The target is N-acetylmuramate alpha-1-phosphate uridylyltransferase (MurU) from Caulobacter vibrioides.

Target sequence: MSQAPKIAMVLAAGLGTRMRPLTNDRPKALVEVAGKALIDHMLDRLVAASVETAVVNVHYFADLVEAHLRAREAKGLAPRIVISDERVQALETGGGIKHALALLGEGPVFVANIDSIWIEHAGAAVDAVAAAWDPERMDVCLMLASTTESLGFHDTGDVFLSADGLVRFKDAGEIAPLVYVGVHICKPEITADGPDGPFSLLPLWKRLAADGRVCGVAPEGLWMHVGDPQAKLAAEARLAEA

Starting antibody Fv, numbered sequentially along each chain: VH: EVQLVQSGAEVKKPGESLRISCKGSGYTFTEYYMHWVRQAPGQGLEWMGGSQPESGGTGYNQKFKGRVTISADKSISTAYLQWSSLKASDTAMYYCARDWGDREYFDYWGQGTLVTVSS VL: AIQLTQSPSSLSASVGDRVTITCSATSYVQYMHWYLQKPGQSPQLLIYDASNRATGVPDRFSGSGSGTDFTLKISRVEAEDVGVYYCQQYNSYPLTFGQGTKVEIK

Predicted complex (target, then binder):
């Protein structure tokens, strides 16, 4: 069993345009769900999985994100925060990880969006991803959810998962049972040969999956993509029922 | 430069078969999905289905399932739309459109193939 | 299937006018895309993911909205903006387009 990553890349650099008007004067990471900022929901899940350091990228309202995180640290809350500065140019997921390689160090890391919230039905979902991580078998391990146990994600799904945990991305026009919910473990060096500047992880993941190097787990629970104001209200309603 | 070049206009009679083509260039053909979109005369756009050229997998709008066959030949970077038996109602402009596989928006379109089916 | 209804169906504008086109979905749509089909041409991508301009699209075009209601705006219309505008969703199959909004320049 491989040791769980102690470092996470937390992706907070997005413009949050779908969340407007809530993001007119703040970054999406600081939009609140049930009285708690999106980034704090995710940081708390990562801390529960023993993450010690979060490398957080920043771009839109970067000073507000940084001030929030320093205030969190001043309250004595884990994890330790390291800022990856993207003020000059937003780099997308692949570009952001590549830009932060020196900060991420050697070894596997968690990578987490800030806009996924979930209710766990059986055990800690982040721990399930870590338990499945095996660097001899995989370069990427995705946290997945059933399309029927998720809200705010698209109905057509993203991937299929074999009995051995191998990921296959769906074909054009195909309905897949599982969606990627914004948390994964990877070897961050898979981004090293990417372009300088913005690029997405998705083409890289498809190449790796074709080589059998992308795995995933689908822990039981309810996953909510908080992508717009309506989705925020829906997530708050479901959290009030839990 | 990304280009999608479609085969030329076709005039057919009801009951005839037809295959039209779309050749992609300027990019890695197998990394993108190829879709077909129909536009009947004076009408809007209608998605017919798509293919993943690497795997050969396809998906169809239920309206067209069984009426057309979508395929691709990755060795020559070409996608196909095929009818075994045309109807007059198949008279339309047919576009191929490229999708990189995330959020299914069509960033490049072919020039269109006009298919006219009349007796 | 998710039906998309655009408003207006057609409009006539003068160069320099602000143009607003709406797209309403029958159910939740995570992302909306917009296309322009100029006379005699194939469609071209204008806006993806509700608000992102495609490569080469002038900044006079902007998109907004979420949920079921989306808007495309042209801040100062130009003669070359003539054509039919379509919204498109991918939240559920079949992929669907709005019925189109014809924009004429007088």
């Amino acid at each position: 069993m491989s040791q769980a990553p102690k470092i996470a890349m937390v992706l907070a650099a997005g413009l949050g345009t779908r969340m407007r008007p809530l993001t007119n004067d703040r970054p999406k990471a600081l939009v609140e769900v049930a009285g708690k900022a999106l980034i704090d929901h995710m940081l708390d899940r990562l801390v529960a999985a023993s993450v010690e350091t979060a490398v957080v990228n920043v771009h839109y309202f970067a000073d507000l994100v940084e001030a929030h995180l320093r205030a969190r640290e001043a309250k004595g809350l884990a994890p330790r925060i390291v800022i990856s500065d993207e003020r000059v140019q937003a780099l997308e997921t692949g570009g952001g990880i590549k830009h932060a390689l020196a900060l991420l160090g050697e070894g596997p890391v968690f990578v987490a969006n800030i806009d996924s919230i979930w209710i766990e039905h059986a055990g800690a979902a982040v721990d399930a991803v870590a338990a499945a991580w095996d660097p001899e078998r995989m370069d990427v391990c995705l946290m997945l959810a059933s399309t029927t146990e998720s809200l705010g994600f698209h109905d057509t799904g993203d991937v299929f998962l074999s009995a051995d945990g191998l990921v296959r991305f769906k074909d054009a026009g195909e309905i897949a049972p599982l969606v990627y919910v914004g948390v994964h473990i990877c070897k961050p060096e898979i981004t090293a040969d990417g372009p300088d500047g913005p690029f997405s992880l998705l083409p890289l993941w498809k190449r790796l999956a074709a080589d059998g190097r992308v795995c995933g787990v689908a822990p039981e629970g309810l996953w909510m993509h908080v992508g717009d104001p309506q989705a925020k209200l829906a997530a708050e309603a479901r959290l009030a029922e839990a | 430069e990304v280009q999608l070049v479609q085969s030329g206009a076709e005039v057919k009679k009801p009951g005839e078969s037809l295959r039209i083509s779309c050749k992609g260039s300027g990019y890695t053909f197998t990394e993108y999905y190829m879709h077909w979109v129909r536009q009947a005369p004076g009408q809007g756009l209608e998605w017919m289905g798509g293919s993943q050229p690497e795997s050969g997998g396809t998906g169809y709008n239920q309206k067209f399932k069984g009426r057309v066959t979508i395929s691709a030949d990755k060795s020559i970077s070409t996608a196909y739309l095929q009818w075994s038996s045309l109807k007059a109602s198949d008279t339309a402009m047919y576009y191929c459109a490229r999708d990189w596989g995330d959020r299914e928006y069509f960033d490049y379109w072919g020039q269109g193939t006009l298919v006219t089916v009349s007796s | 299937a998710i039906q998309l209804t655009q408003s207006p169906s057609s409009l006539s504008a003068s160069v320099g006018d602000r143009v607003t086109i709406t797209c309403s979905a029958t159910s939740y749509v995570q992302y909306m895309h917009w296309y322009l089909q100029k006379p005699g041409q194939s469609p071209q991508l204008l806006i993806y993911d509700a608000s992102n301009r495609a490569t080469g699209v002038p900044d006079r075009f902007s998109g907004s909205g979420s949920g079921t209601d989306f808007t495309l705006k042209i801040s100062r219309v130009e003669a070359e903006d003539v054509g039919v505008y379509y919204c498109q969703q991918y939240n559920s199959y079949p992929l669907t387009f709005g019925q189109g909004t014809k924009v004429e320049i007088k």

No experiment stands behind what follows: the structures and binding outcomes are all computed predictions.

The first trial is VL N91F, which is predicted to hinder binding severely. In the starting design, this CDR-L3 asparagine rests against target H154, and its backbone hydrogen-bonds to the backbone of target D155. With phenylalanine, the complex cannot be modelled reliably, so there are no new contacts to compare. A six-membered ring may be too bulky beside this target loop. The starting design remains the current lead.

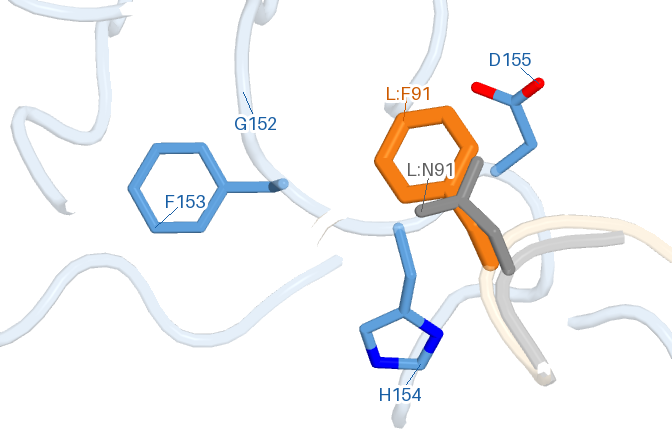
VL N91F beside target G152, F153, H154 and D155, with the old side chain in gray, the new one in orange and target residues in blue. Only one of the repeated predictions is pictured each time, with dashes for its possible hydrogen bonds; some don't hold up in repeat predictions, and the text doesn't count them.

In the VL N91Y variant, the modelled interaction with the target is greatly weakened. Tyrosine offers a hydroxyl that phenylalanine lacks, yet no trustworthy arrangement replaces the asparagine's contacts with target H154 and D155. A polar tip apparently does not make up for the size or shape of the ring, and the substitution is dropped.

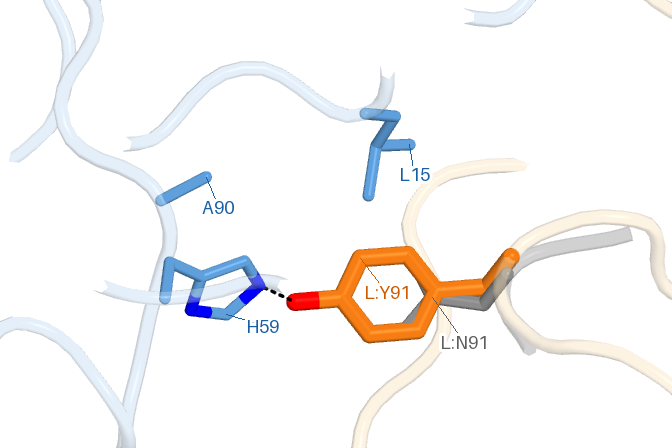
VL N91Y, with the old binder laid onto the new pose and target L15, H59 and A90 drawn.

The computed verdict on VL N91H is improved binding. Histidine keeps both the packing against target H154 and the backbone hydrogen bond to target D155. The differences lie elsewhere: VL D49 gains a salt bridge to target R18, and VL Y90 now touches and hydrogen-bonds to target T156. In exchange, VL Q30 loses its bond to the backbone of target G152, while VL Y31 and VL Y93 draw away from target R18 and I175, respectively.

Histidine's smaller, polar ring may fit the site while letting nearby loops settle more favorably. This variant becomes the current lead.

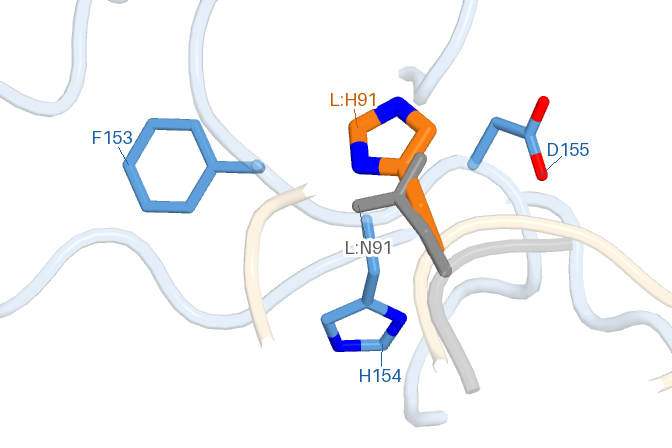
VL N91H with target F153, H154 and D155.

Once VH S51F is added, binding is expected to fall far below that of the current lead. The serine, in CDR-H2, only grazes target A172, and the phenylalanine variant gives no dependable binding geometry. With so little direct contact to lose, one plausible explanation is that the large ring disturbs the shape of the binder's own loop. It is not kept.

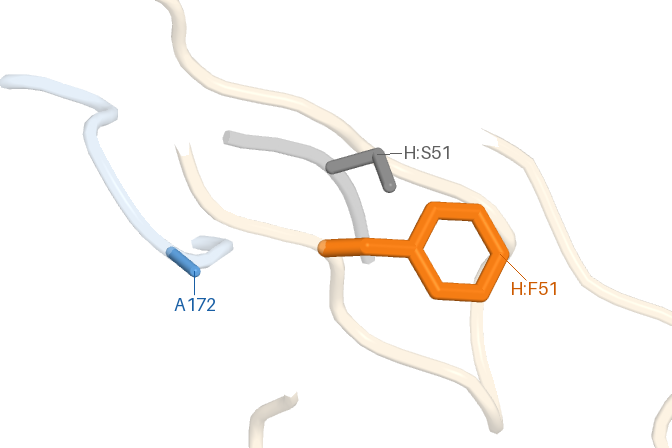
VH S51F with target A172.

With VH Y33F in place, the target is predicted to be engaged about as well as by the current lead. This CDR-H1 ring still lies against target D171 and A172, but removing the hydroxyl costs a hydrogen bond to the backbone of target K170.

Elsewhere, VH W100 gains packing with target L202 and bonds through its backbone to target K206. However, VH R103 approaches the similarly positive target R18, and VL Y28 stops packing against target D228. The gains and losses may cancel, and tyrosine stays.

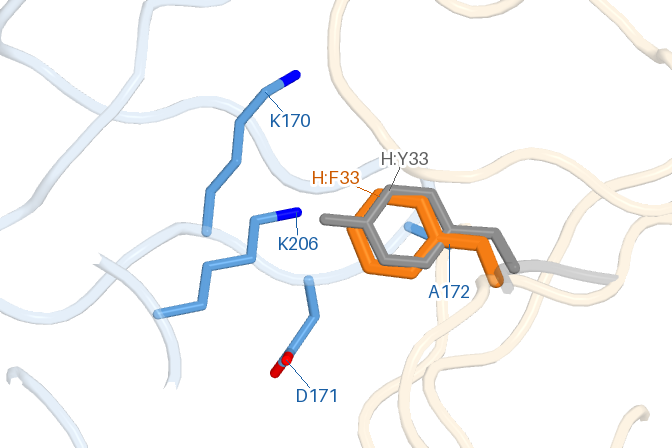
VH Y33F with target K170, D171, A172 and K206.

For this binder, VH S51Q hinders predicted binding. Like serine, glutamine makes only glancing contact with target A172. Nearby, though, VH Y33 and VH Q52 lose their packing against target D171, and farther off VL Y28 loses its own against target D228.

VL Q30 and VL Y31 recover their contacts with target G152 and R18, and VL N52 bonds to target T17, but these gains do not appear to compensate. A long polar side chain may unsettle CDR-H2. The current lead is unchanged.

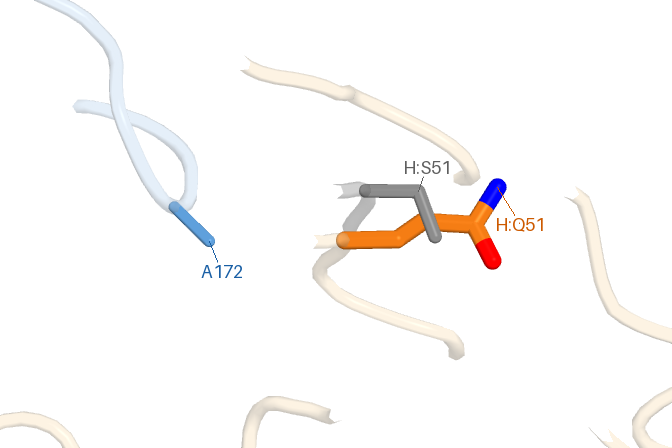
VH S51Q with target A172.

In the VH S51I variant, the computed interaction is strengthened. Isoleucine also just brushes target A172, and nothing is gained or lost elsewhere, so the contacts do not explain the result. A compact, branched hydrophobic side chain might support the loop better than serine or glutamine, without the bulk of phenylalanine. VH S51I joins VL N91H in the current lead.

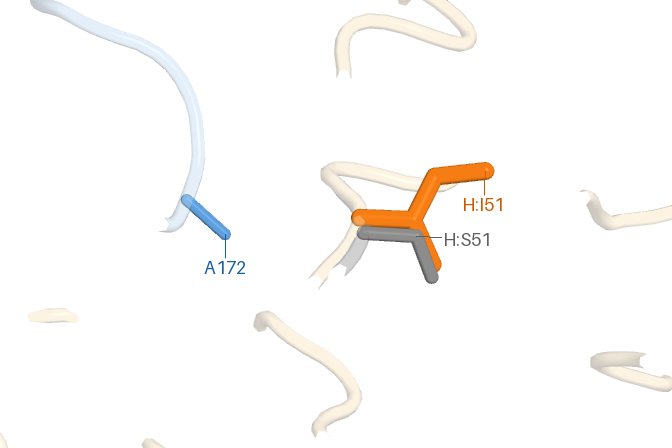
VH S51I with target A172.

The verdict on VH Q52D is essentially unchanged predicted binding. Aspartate preserves this CDR-H2 position's packing against target D171, but places one negative charge near another. Meanwhile, VH Y33 gains a hydrogen bond to target K206, and VL Q30 bonds to the backbone of target G152. These may offset the repulsion. The substitution is not carried forward.

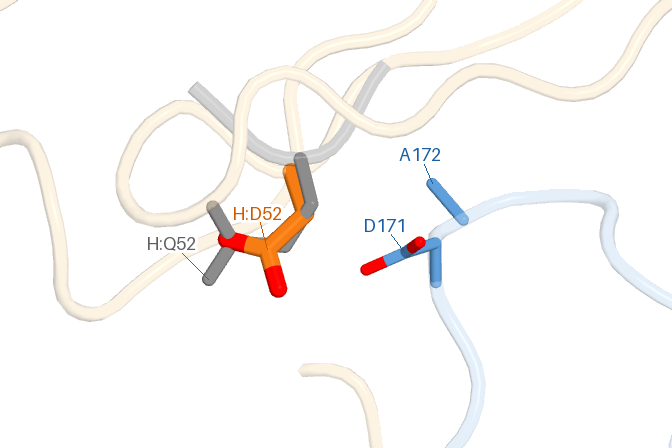
VH Q52D with target D171 and A172.

Once VH G57Y is introduced, binding is expected to decrease sharply relative to the current lead. This CDR-H2 glycine sits at the very edge of contact with target D171, and with tyrosine the antibody has no credible placement on the target. Glycine fits tight spaces and allows unusual backbone angles, and either property could matter here. It stays.

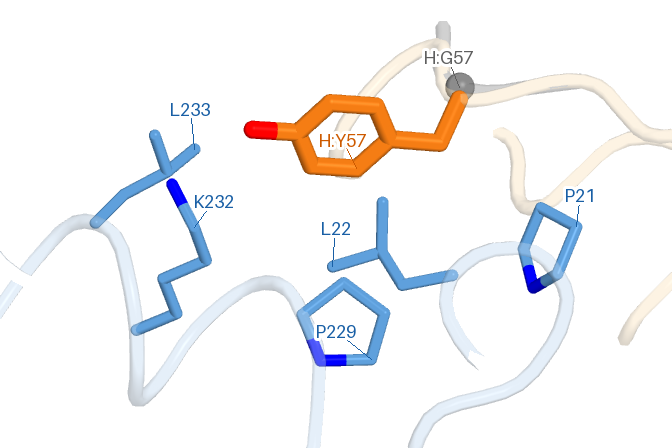
VH G57Y, with the old binder laid onto the new pose and target P21, L22, P229, K232 and L233 drawn.

With VL S51K in place, modelled engagement of the target is far worse than for the current lead. The serine, in CDR-L2, hydrogen-bonds to T17 in a target helix, while the lysine complex is too uncertain to interpret. Lysine may be too long to reproduce that bond, and it could bring positive charge close to target R18. The serine is retained.

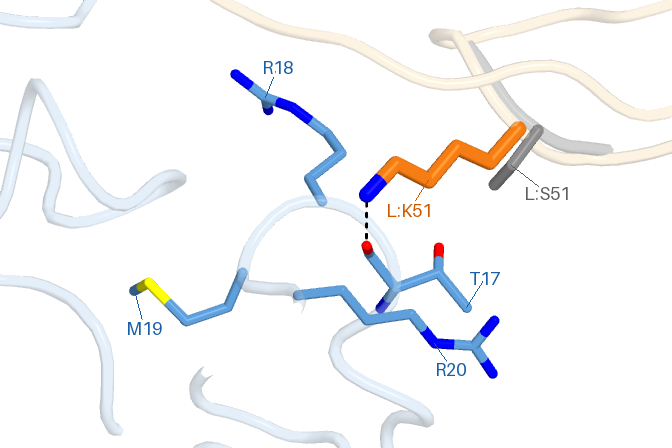
VL S51K with target T17, R18, M19 and R20.

In the next trial, VH Q52N is predicted to help binding. Where glutamine simply rests against target D171, asparagine keeps that packing and adds a hydrogen bond. VH Y33 also gains a bond to target K206.

The aspartate trial makes a useful comparison, since it has a similar side-chain length and the same bond to target K206 without an overall gain. That suggests the benefit comes from a short, neutral amide that can donate a hydrogen bond to the target's carboxylate. VH Q52N enters the current lead.

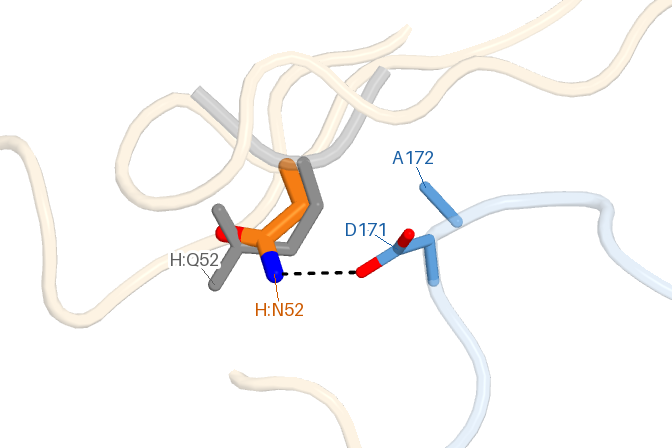
VH Q52N with target D171 and A172.

In the VL A50Y variant, the predicted interaction is preserved at about the same strength. The CDR-L2 alanine hardly reaches target R18, whereas tyrosine packs against it, as VL Y31 and VL D49 now do too. Aromatic rings often pair well with arginine, but burying more of this charged residue may cost as much as it returns. The current lead keeps alanine.

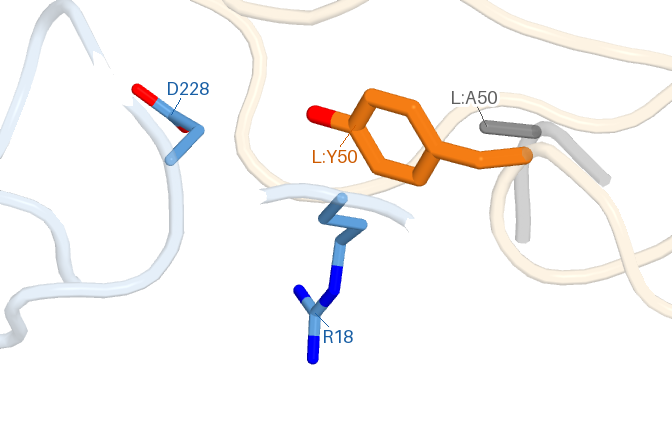
VL A50Y with target R18 and D228.

The computed verdict on VL H91Q is roughly unchanged binding. Glutamine gives up histidine's packing against target H154 and keeps the backbone bond to target D155. It also packs against that aspartate and forms new hydrogen bonds to it and to the backbone of target F153.

VL Q30 regains its bond to target G152, but VL S92 trades its hydrogen bond to target D155 for packing, and VH E104 loses a salt bridge to target K170. One polar network seems to replace another of similar value, so histidine stays.

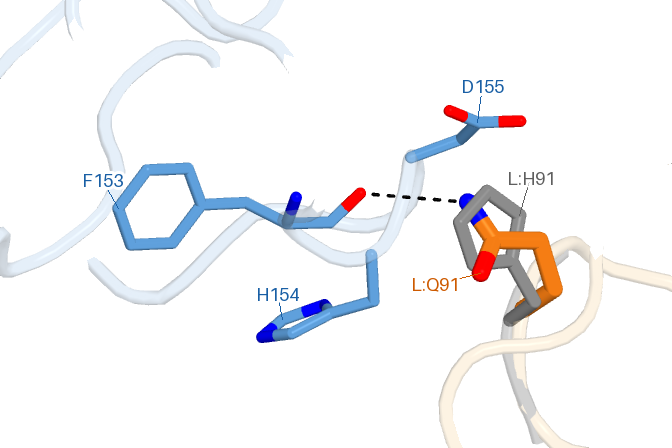
VL H91Q with target F153, H154 and D155.

Once VL S92K is made, binding is expected to decrease relative to the current lead. Lysine might seem a natural partner for target D155, but it only skims that residue and target T156, and the CDR-L3 serine's hydrogen bond to the aspartate disappears. So do the bonds from VL Y90 to target H154 and from VH Y33 to target K206.

VH E31 gains a salt bridge to target R207 and VL Q30 a hydrogen bond to target H154, while VH D102 moves near the similarly negative target D158. A well-placed hydroxyl appears more useful here than a charge on a long side chain, and the substitution is dropped.

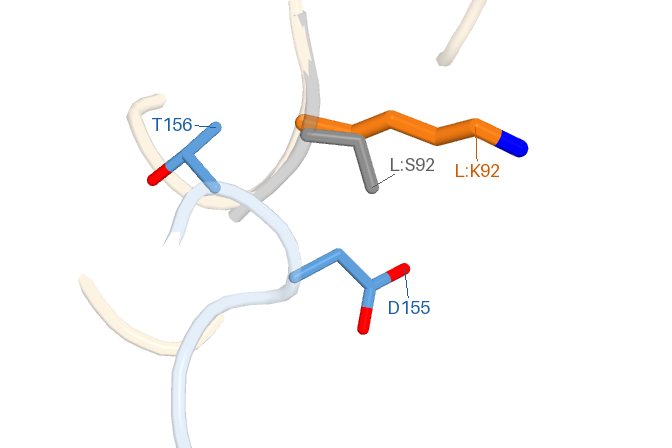
VL S92K with target D155 and T156.

The best design in the series carries VH S51I+Q52N and VL N91H. Its interface is modelled with confidence, and its predicted binding is far better than that of the starting design.

Final sequence: VH: EVQLVQSGAEVKKPGESLRISCKGSGYTFTEYYMHWVRQAPGQGLEWMGGINPESGGTGYNQKFKGRVTISADKSISTAYLQWSSLKASDTAMYYCARDWGDREYFDYWGQGTLVTVSS VL: AIQLTQSPSSLSASVGDRVTITCSATSYVQYMHWYLQKPGQSPQLLIYDASNRATGVPDRFSGSGSGTDFTLKISRVEAEDVGVYYCQQYHSYPLTFGQGTKVEIK

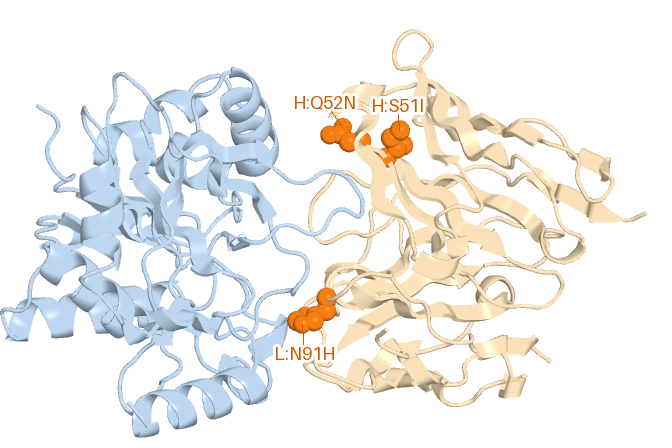
The whole final complex, with the target in pale blue, the binder in pale orange and the side chains that differ from the start as orange spheres.

The predictions favor a binder that meets two polar target loops with hydrogen bonds and aromatic packing. Along target K170 to I175, that means a short amide at VH 52 and a hydroxyl at VH 55 facing target D171. VH Y33, VH W47 and VL Y93 supply rings, VH G59 a backbone bond and VH E104 a salt bridge. Isoleucine is the best residue tried at VH 51, despite its minimal contact.

Along target G152 to T156, the favored arrangement has histidine or glutamine at VL 91 and serine at VL 92, supported by VL Y28, Q30 and Y90. Beyond these loops, VH W100 covers target S200 and P203, and a small hydroxyl at VL 51 suits target T17.

The predictions argue against phenylalanine or tyrosine at VL 91, phenylalanine or glutamine at VH 51, tyrosine at VH 57, and lysine at VL 51 or VL 92. They favor side chains sized to reach a particular partner, and extra packing around target R18 brings no clear gain.